The target is a DUF493 domain-containing protein from Bacteroidota.

Target sequence: MLSDEVKERLRQRLDQVHEWPSVYMFKFILEPDADRLEAVTALFPPEAERLRKYSTSGKYLSLTFTEVMMSAGDVVERYDRASAIPGLIVL

Starting nanobody (VHH), numbered sequentially along the chain: EVQLVESGGGLVQAGGSLRLSCAASGFISGIQAMDWYRQAPGKQRVVVASIYGGDNTFYSNSVKGRFTISRDNAKNTVYLQMNSLKPEDTAVYYCAALALSRGGRLGQQYWGQGTQVTVSS

Folding the sequences together gives this model.
Amino acid sequence: MLSDEVKERLRQRLDQVHEWPSVYMFKFILEPDADRLEAVTALFPPEAERLRKYSTSGKYLSLTFTEVMMSAGDVVERYDRASAIPGLIVL
Amino acid sequence: EVQLVESGGGLVQAGGSLRLSCAASGFISGIQAMDWYRQAPGKQRVVVASIYGGDNTFYSNSVKGRFTISRDNAKNTVYLQMNSLKPEDTAVYYCAALALSRGGRLGQQYWGQGTQVTVSS
Repeated sequence: MLSDEVKERLRQRLDQVHEWPSVYMFKFILEPDADRLEAVTALFPPEAERLRKYSTSGKYLSLTFTEVMMSAGDVVERYDRASAIPGLIVL
Repeated sequence: EVQLVESGGGLVQAGGSLRLSCAASGFISGIQAMDWYRQAPGKQRVVVASIYGGDNTFYSNSVKGRFTISRDNAKNTVYLQMNSLKPEDTAVYYCAALALSRGGRLGQQYWGQGTQVTVSS
């Protein structure tokens, strides 16, 4: 879970650089694991656009989720939920 | 701890191009955003471009259409391609990063030392 201080700093920064509502891209790097993949995918609605890309060796997986987000607060909450998933690199 | 090193600055004639690089080293897991700021003589430091989240980008109105931010995650490096440079772009350019991971300091913003860009008429 992200602290209130981190969440507020991220929210303020997003409001400086991103317009709302608009498309937002979330990207994660992980070693492939069925439970981890299921956990991160469950954070997003089924209509979110998805892209999967494996590293050349197959050791790492890049996941991109693209979704129209209504506010910086909604994005911050999504990152907060993602922070609970072990082994996930959030970009 | 994250360390940022800028390179690629220099002197260029108006209308020319430069490519700045910012290499991140140290523990870099969870860097959510990387930015380019600039500070012109006698002015405050301002953001000119940002890349964050997946490939979300931001450009200030003064550089939109002329500058392009990109990153190479394999090299932990962010680039700023600056085209159609004007004397008004003369400034020290700083790279900044915001970490969002438990491996780095949560919410910590890191700064490079800056690289001088000078655009002559």

All structures and binding outcomes here are computational predictions, and none comes from an experiment.

## Mutant 1: Ala33Met/Leu106Asp

The Ala33Met/Leu106Asp mutant is predicted to bind the target more avidly than the starting design. In the binder's CDR1, Ala33 rests against target Arg13, and the longer methionine also reaches target Val17. In CDR3, Leu106 gives up its contact with target Val6, and the aspartate lies near the like charge of target Glu5. The added hydrophobic contact at 33 is the likelier benefit, but neither substitution is tested alone. Both are carried forward.

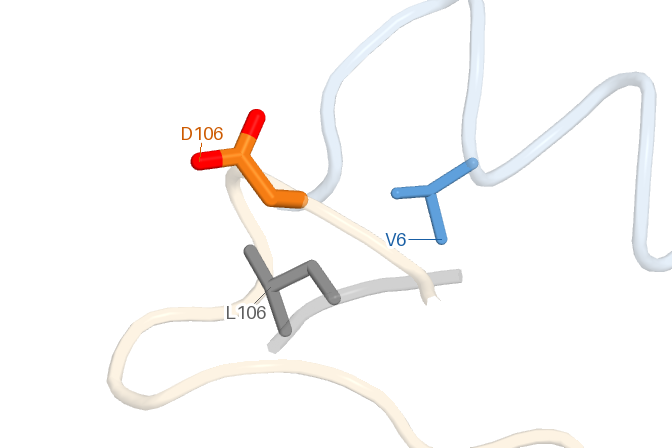
Leu106Asp beside target Val6, with the old side chain in gray, the new one in orange and the target in blue. Dashes in these pictures mark polar contacts in a single prediction; the text goes by what most predictions agree on, which may be fewer bonds.

## Mutant 2: Asp35Leu

Incorporating Asp35Leu is expected to reduce affinity sharply compared with the best design so far. Asp35 in CDR1 forms a salt bridge with target Arg13, and the mutant cannot be placed reliably on the target. Leucine presumably leaves that arginine without a countercharge at the interface. Asp35 stays.

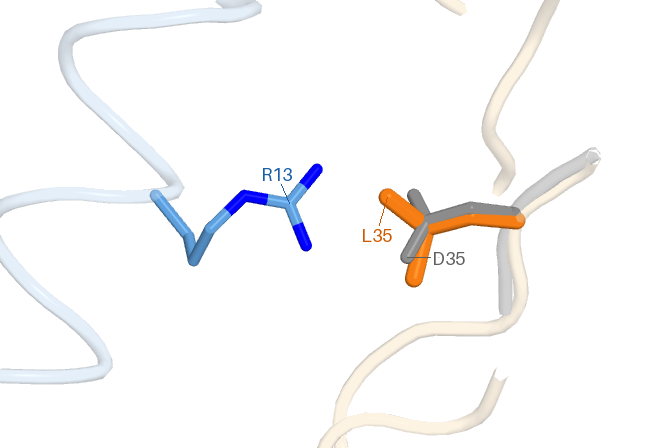
Asp35Leu laid onto the earlier design's pose, with target Arg13.

## Mutant 3: Gly54Phe/Leu98Tyr

Swapping in Gly54Phe/Leu98Tyr leaves a much weaker predicted binder. In the best design so far, Gly54 in CDR2 hydrogen-bonds backbone to backbone with target Met25, and Leu98 in CDR3 lies against target Arg9. Either aromatic ring could crowd its site, but there is no trustworthy model of the complex to show which. Neither is kept.

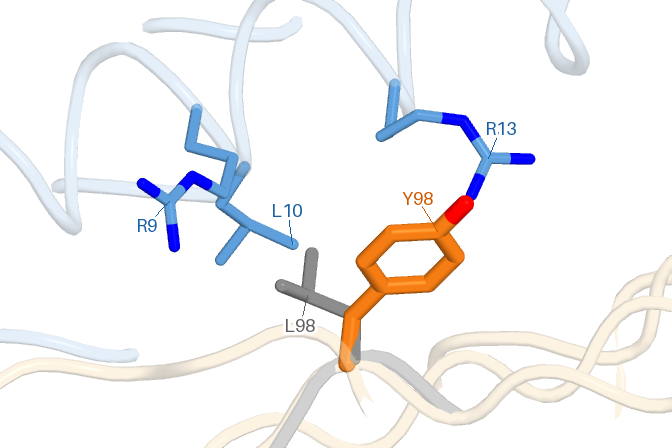
Leu98Tyr overlaid on the earlier design's pose, with target Arg9, Leu10 and Arg13.

## Mutant 4: Met33Ala/Gln109Glu

For Met33Ala/Gln109Glu, computed affinity is far lower than for the best design so far. Returning to alanine removes the methionine that spans target Arg13 and Val17, while Gln109 in CDR3 has no consistent contact to lose. The mutant's binding position is uncertain. The result fits a useful role for Met33, although the new negative charge at 109 could also be responsible. Both substitutions are dropped.

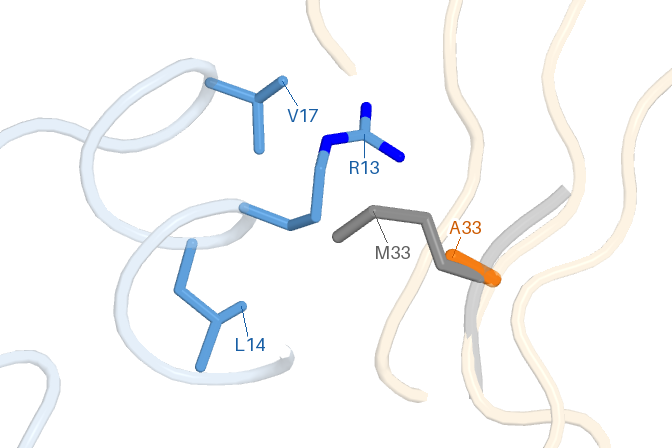
Met33Ala laid onto the earlier design's pose, with target Arg13, Leu14 and Val17.

## Mutant 5: Gln32Ile/Gly54Ile

Relative to the best design so far, Gln32Ile/Gly54Ile is predicted to bind far worse. Isoleucine cannot reproduce the hydrogen bond from Gln32 in CDR1 to the backbone of target Val90. At binder position 54, it adds a branched side chain where the backbone pairs with target Met25. No dependable pose emerges and the effects cannot be separated, so neither substitution is retained.

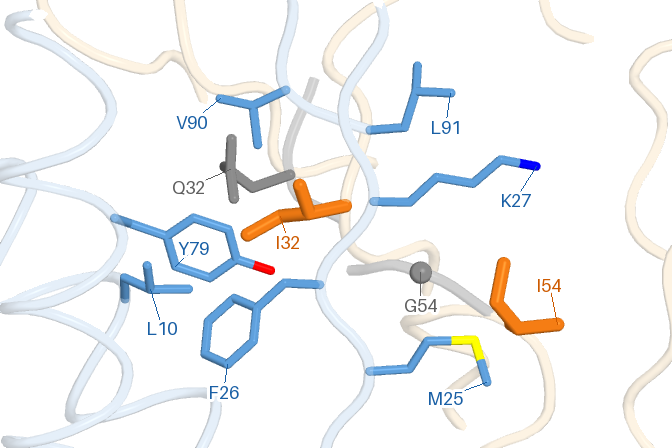
Gln32Ile/Gly54Ile with nearby target residues, including Leu10, Met25, Tyr79 and Val90.

## Mutant 6: Tyr52Trp/Arg105His

In the Tyr52Trp/Arg105His mutant, the modelled interaction with the target is greatly weakened. Tyr52 in CDR2 nestles among target Leu14, Val17, His18 and Tyr24, hydrogen-bonding to His18 and the Val17 backbone. Arg105 in CDR3 bonds to target Ser3 through its backbone, which histidine could in principle also do. That makes the tyrosine the likelier loss, though this mutant gives no reliable structure to confirm it. The pair is discarded.

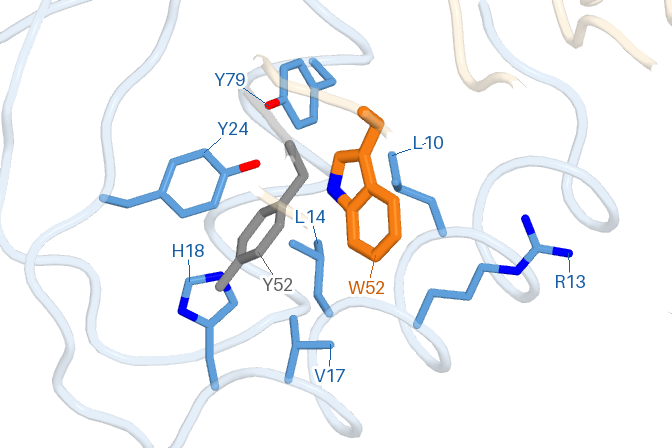
Tyr52Trp among target residues including Leu14, Val17, His18 and Tyr24.

## Mutant 7: Gly54Asp

The Gly54Asp mutant is expected to bind much less avidly than the best design so far. Glycine pairs with the backbone of target Met25, whereas the aspartate version finds no convincing placement. The loop may depend on glycine's small size or backbone freedom, which could also account for mutants 3 and 5. Gly54 stays.

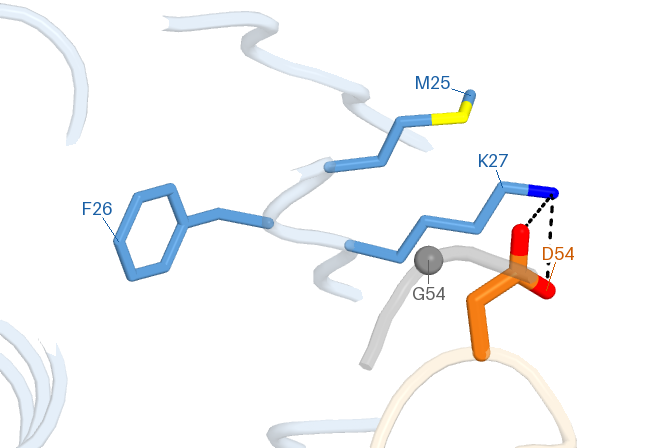
Gly54Asp beside target Met25, Phe26 and Lys27.

## Mutant 8: Phe58Ile

Incorporating Phe58Ile greatly reduces predicted affinity. This CDR2 position still touches target Val17, and binder Met33 gains contact with target Leu10. However, binder Tyr52 loses its hydrogen bond to the target Val17 backbone, and binder Asn56 no longer rests on target His18. The flat aromatic ring may help seat the rest of CDR2 in a way an aliphatic side chain cannot. Phe58 is retained.

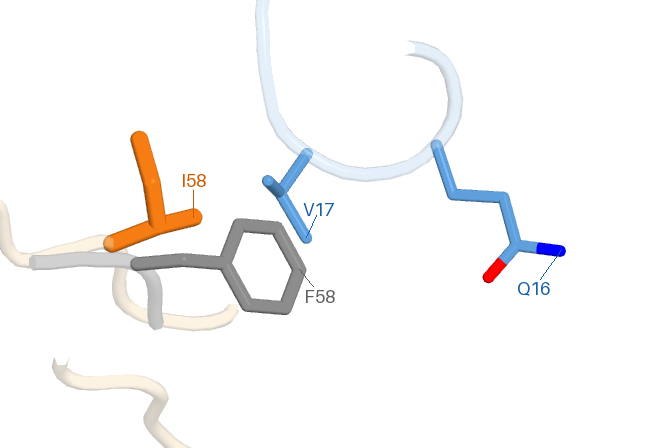
Phe58Ile with target Gln16 and Val17.

## Mutant 9: Tyr52Leu

Swapping in Tyr52Leu is predicted to leave a far weaker binder. Leucine is hydrophobic, but it lacks the ring that fits among target Leu14, Val17, His18 and Tyr24, and it has no hydroxyl for hydrogen bonding. No well-defined complex results, suggesting that greasiness alone does not satisfy this site. Tyr52 stays.

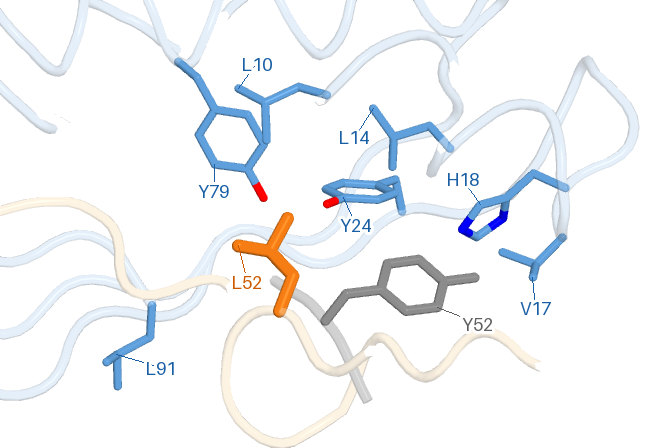
Tyr52Leu with surrounding target residues, including Leu14, Val17, His18 and Tyr24.

## Mutant 10: Asp106Tyr

For Asp106Tyr, computed affinity is similar to that of the best design so far. Tyrosine removes the like-charge pairing with target Glu5 but only grazes target Val6. Elsewhere, binder Gln32 gains hydrogen bonds to target Tyr79 and the backbone of target Leu91. These apparent gains bring no clear benefit, which suggests that position 106 is fairly permissive. Asp106 remains.

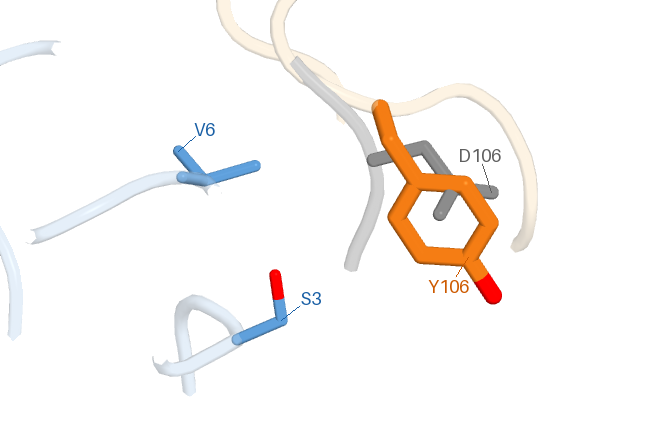
Asp106Tyr near target Ser3 and Val6.

## Mutant 11: Gln32Leu

Relative to the best design so far, Gln32Leu is predicted to bind better. The binder trades a hydrogen bond to the target Val90 backbone for nonpolar contact with target Leu10 and Val90. Framework Asn73 also meets target Leu91, while the backbone of binder Gly107 loses its bond to target Arg9. Leucine probably suits this hydrophobic patch because it covers it without burying a polar amide. Gln32Leu is carried forward.

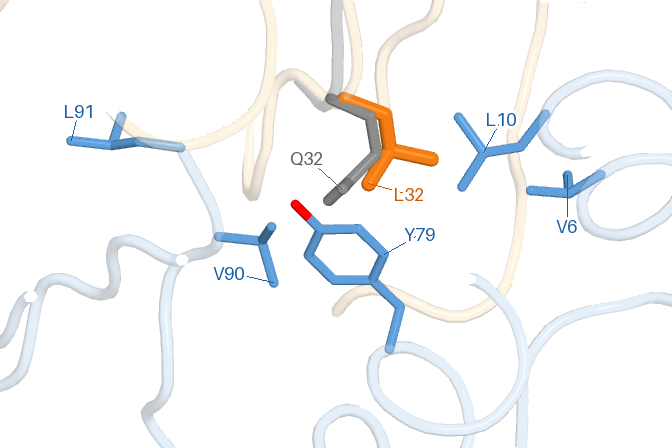
Gln32Leu with target Val6, Leu10, Tyr79, Val90 and Leu91.

## Mutant 12: Gly53Ser

In the Gly53Ser mutant, the modelled interaction is much weaker. Gly53 in CDR2 only brushes target Tyr24, Met25, Tyr79 and Leu91. Serine presses against Tyr24 and hydrogen-bonds to Tyr79 and the Met25 backbone. In exchange, binder Gly54 loses its backbone bond to target Met25, and binder Asn56 comes away from target His18 and Tyr24. The new contacts appear to displace a more valuable loop arrangement, and Gly53 stays.

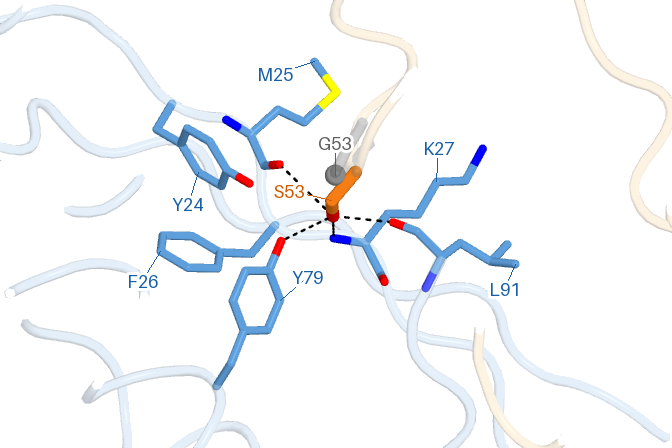
Gly53Ser among target residues including Tyr24, Met25, Tyr79 and Leu91.

## Mutant 13: Gly54Glu

The Gly54Glu mutant is expected to bind far less avidly than the best design so far. The local contacts do not explain this: glutamate keeps the backbone bond to target Met25, lies against target Met25, Lys27 and Thr64, and forms a salt bridge with Lys27. Binder Met33 also reaches target Leu14. Yet binder Asn56 again loses contact with target His18 and Tyr24, so a side chain at 54 may unsettle the neighbouring part of the loop. The substitution is dropped.

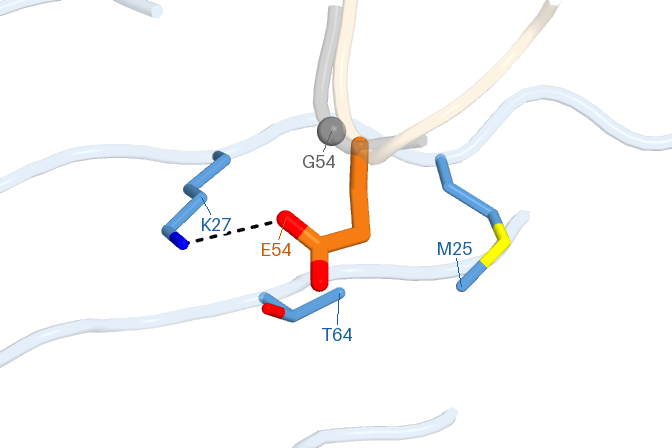
Gly54Glu with target Met25, Lys27 and Thr64.

## Mutant 14: Asn56Asp

Incorporating Asn56Asp reduces predicted affinity. Asn56 in CDR2 touches target His18, Tyr24 and Met25 and hydrogen-bonds to the Met25 backbone. Aspartate keeps only the His18 contact, plausibly because it is charged and lacks the amide's hydrogen-bond donor. New hydrogen bonds from binder Ser29 to target Val90 and from binder Gln109 to target Arg9 do not make up the difference. Asn56 is retained.

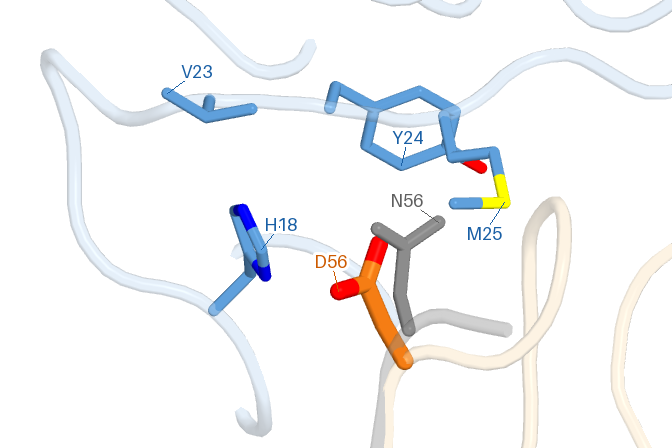
Asn56Asp beside target His18, Val23, Tyr24 and Met25.

## Mutant 15: Tyr52Trp

Swapping in Tyr52Trp alone leaves a much weaker predicted binder than the best design so far. As in mutant 6, the complex cannot be modelled with confidence, this time with binder Arg105 untouched. The larger indole probably cannot match both tyrosine's fit and its hydrogen bonds to target His18 and the target Val17 backbone. Tyr52 stays.

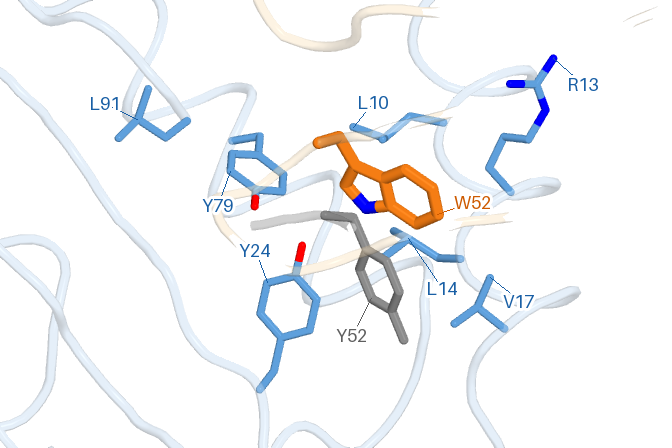
Tyr52Trp with target residues including Leu14, Val17, Tyr24 and Tyr79.

## Mutant 16: Ser29Phe/Phe58Leu

For Ser29Phe/Phe58Leu, computed affinity is far lower than for the best design so far. Position 29 in CDR1 skims target Leu88, Ile89 and Val90 with either side chain, and binder Leu58 still meets target Val17, so the contacts offer little explanation. Losing the ring at 58 would fit mutant 8, but Ser29Phe may contribute too. Neither is kept.

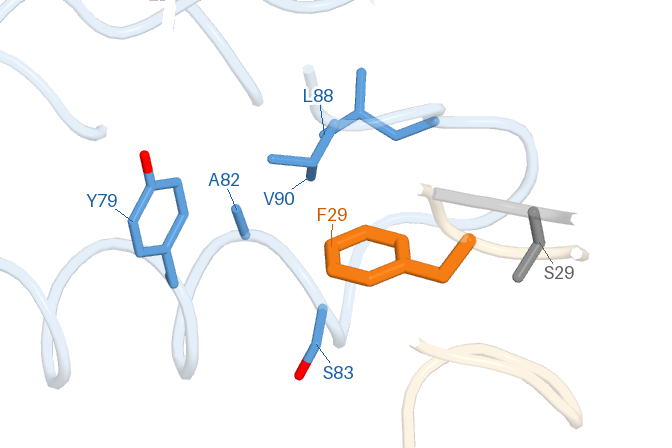
Ser29Phe near target Tyr79, Ala82, Ser83, Leu88 and Val90.

## The final design and what the target wants

The best design overall is mutant 11, which carries Gln32Leu/Ala33Met/Leu106Asp. It is predicted to bind far better than the starting design, with moderate confidence in the modelled interface.

Final sequence: EVQLVESGGGLVQAGGSLRLSCAASGFISGILMMDWYRQAPGKQRVVVASIYGGDNTFYSNSVKGRFTISRDNAKNTVYLQMNSLKPEDTAVYYCAALALSRGGRDGQQYWGQGTQVTVSS

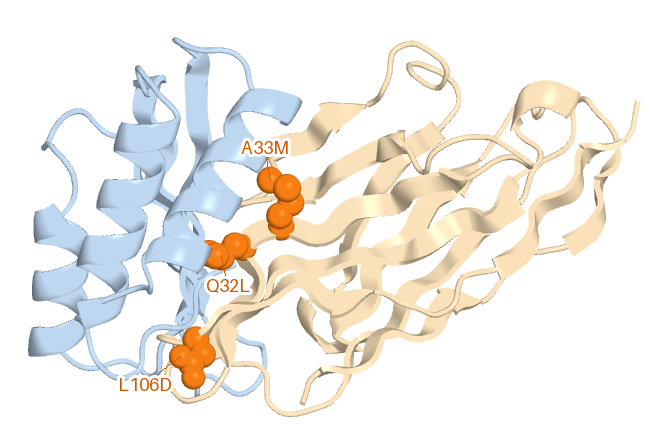
The whole final complex, with the target in pale blue, the binder in pale orange and the Gln32Leu/Ala33Met/Leu106Asp side chains as orange spheres.

The predictions favor a closely fitted CDR2. It needs tyrosine at 52 for the site around target Val17, His18 and Tyr24, glycines at 53 and 54 beside the target strand at Met25, a neutral asparagine at 56 to bond with that strand, and phenylalanine at 58 against target Val17.

In CDR1, they favor leucine at 32 against target Leu10 and Val90, and aspartate at 35 opposite target Arg13. Methionine at 33 also lies against Arg13 and probably helps, though it is never tested alone. In CDR3, Leu98 covers target Arg9 and Leu10 and Leu100 covers target Leu2, while position 106 accepts aspartate or tyrosine about equally.

The predictions disfavor adding side chains at binder positions 53 and 54, replacing Tyr52 with leucine or tryptophan, making 58 aliphatic, removing the charge at 35 or adding a negative charge at 56. Even an attractive new hydrogen bond or salt bridge appears to be a poor trade when it disturbs the existing CDR2 contacts.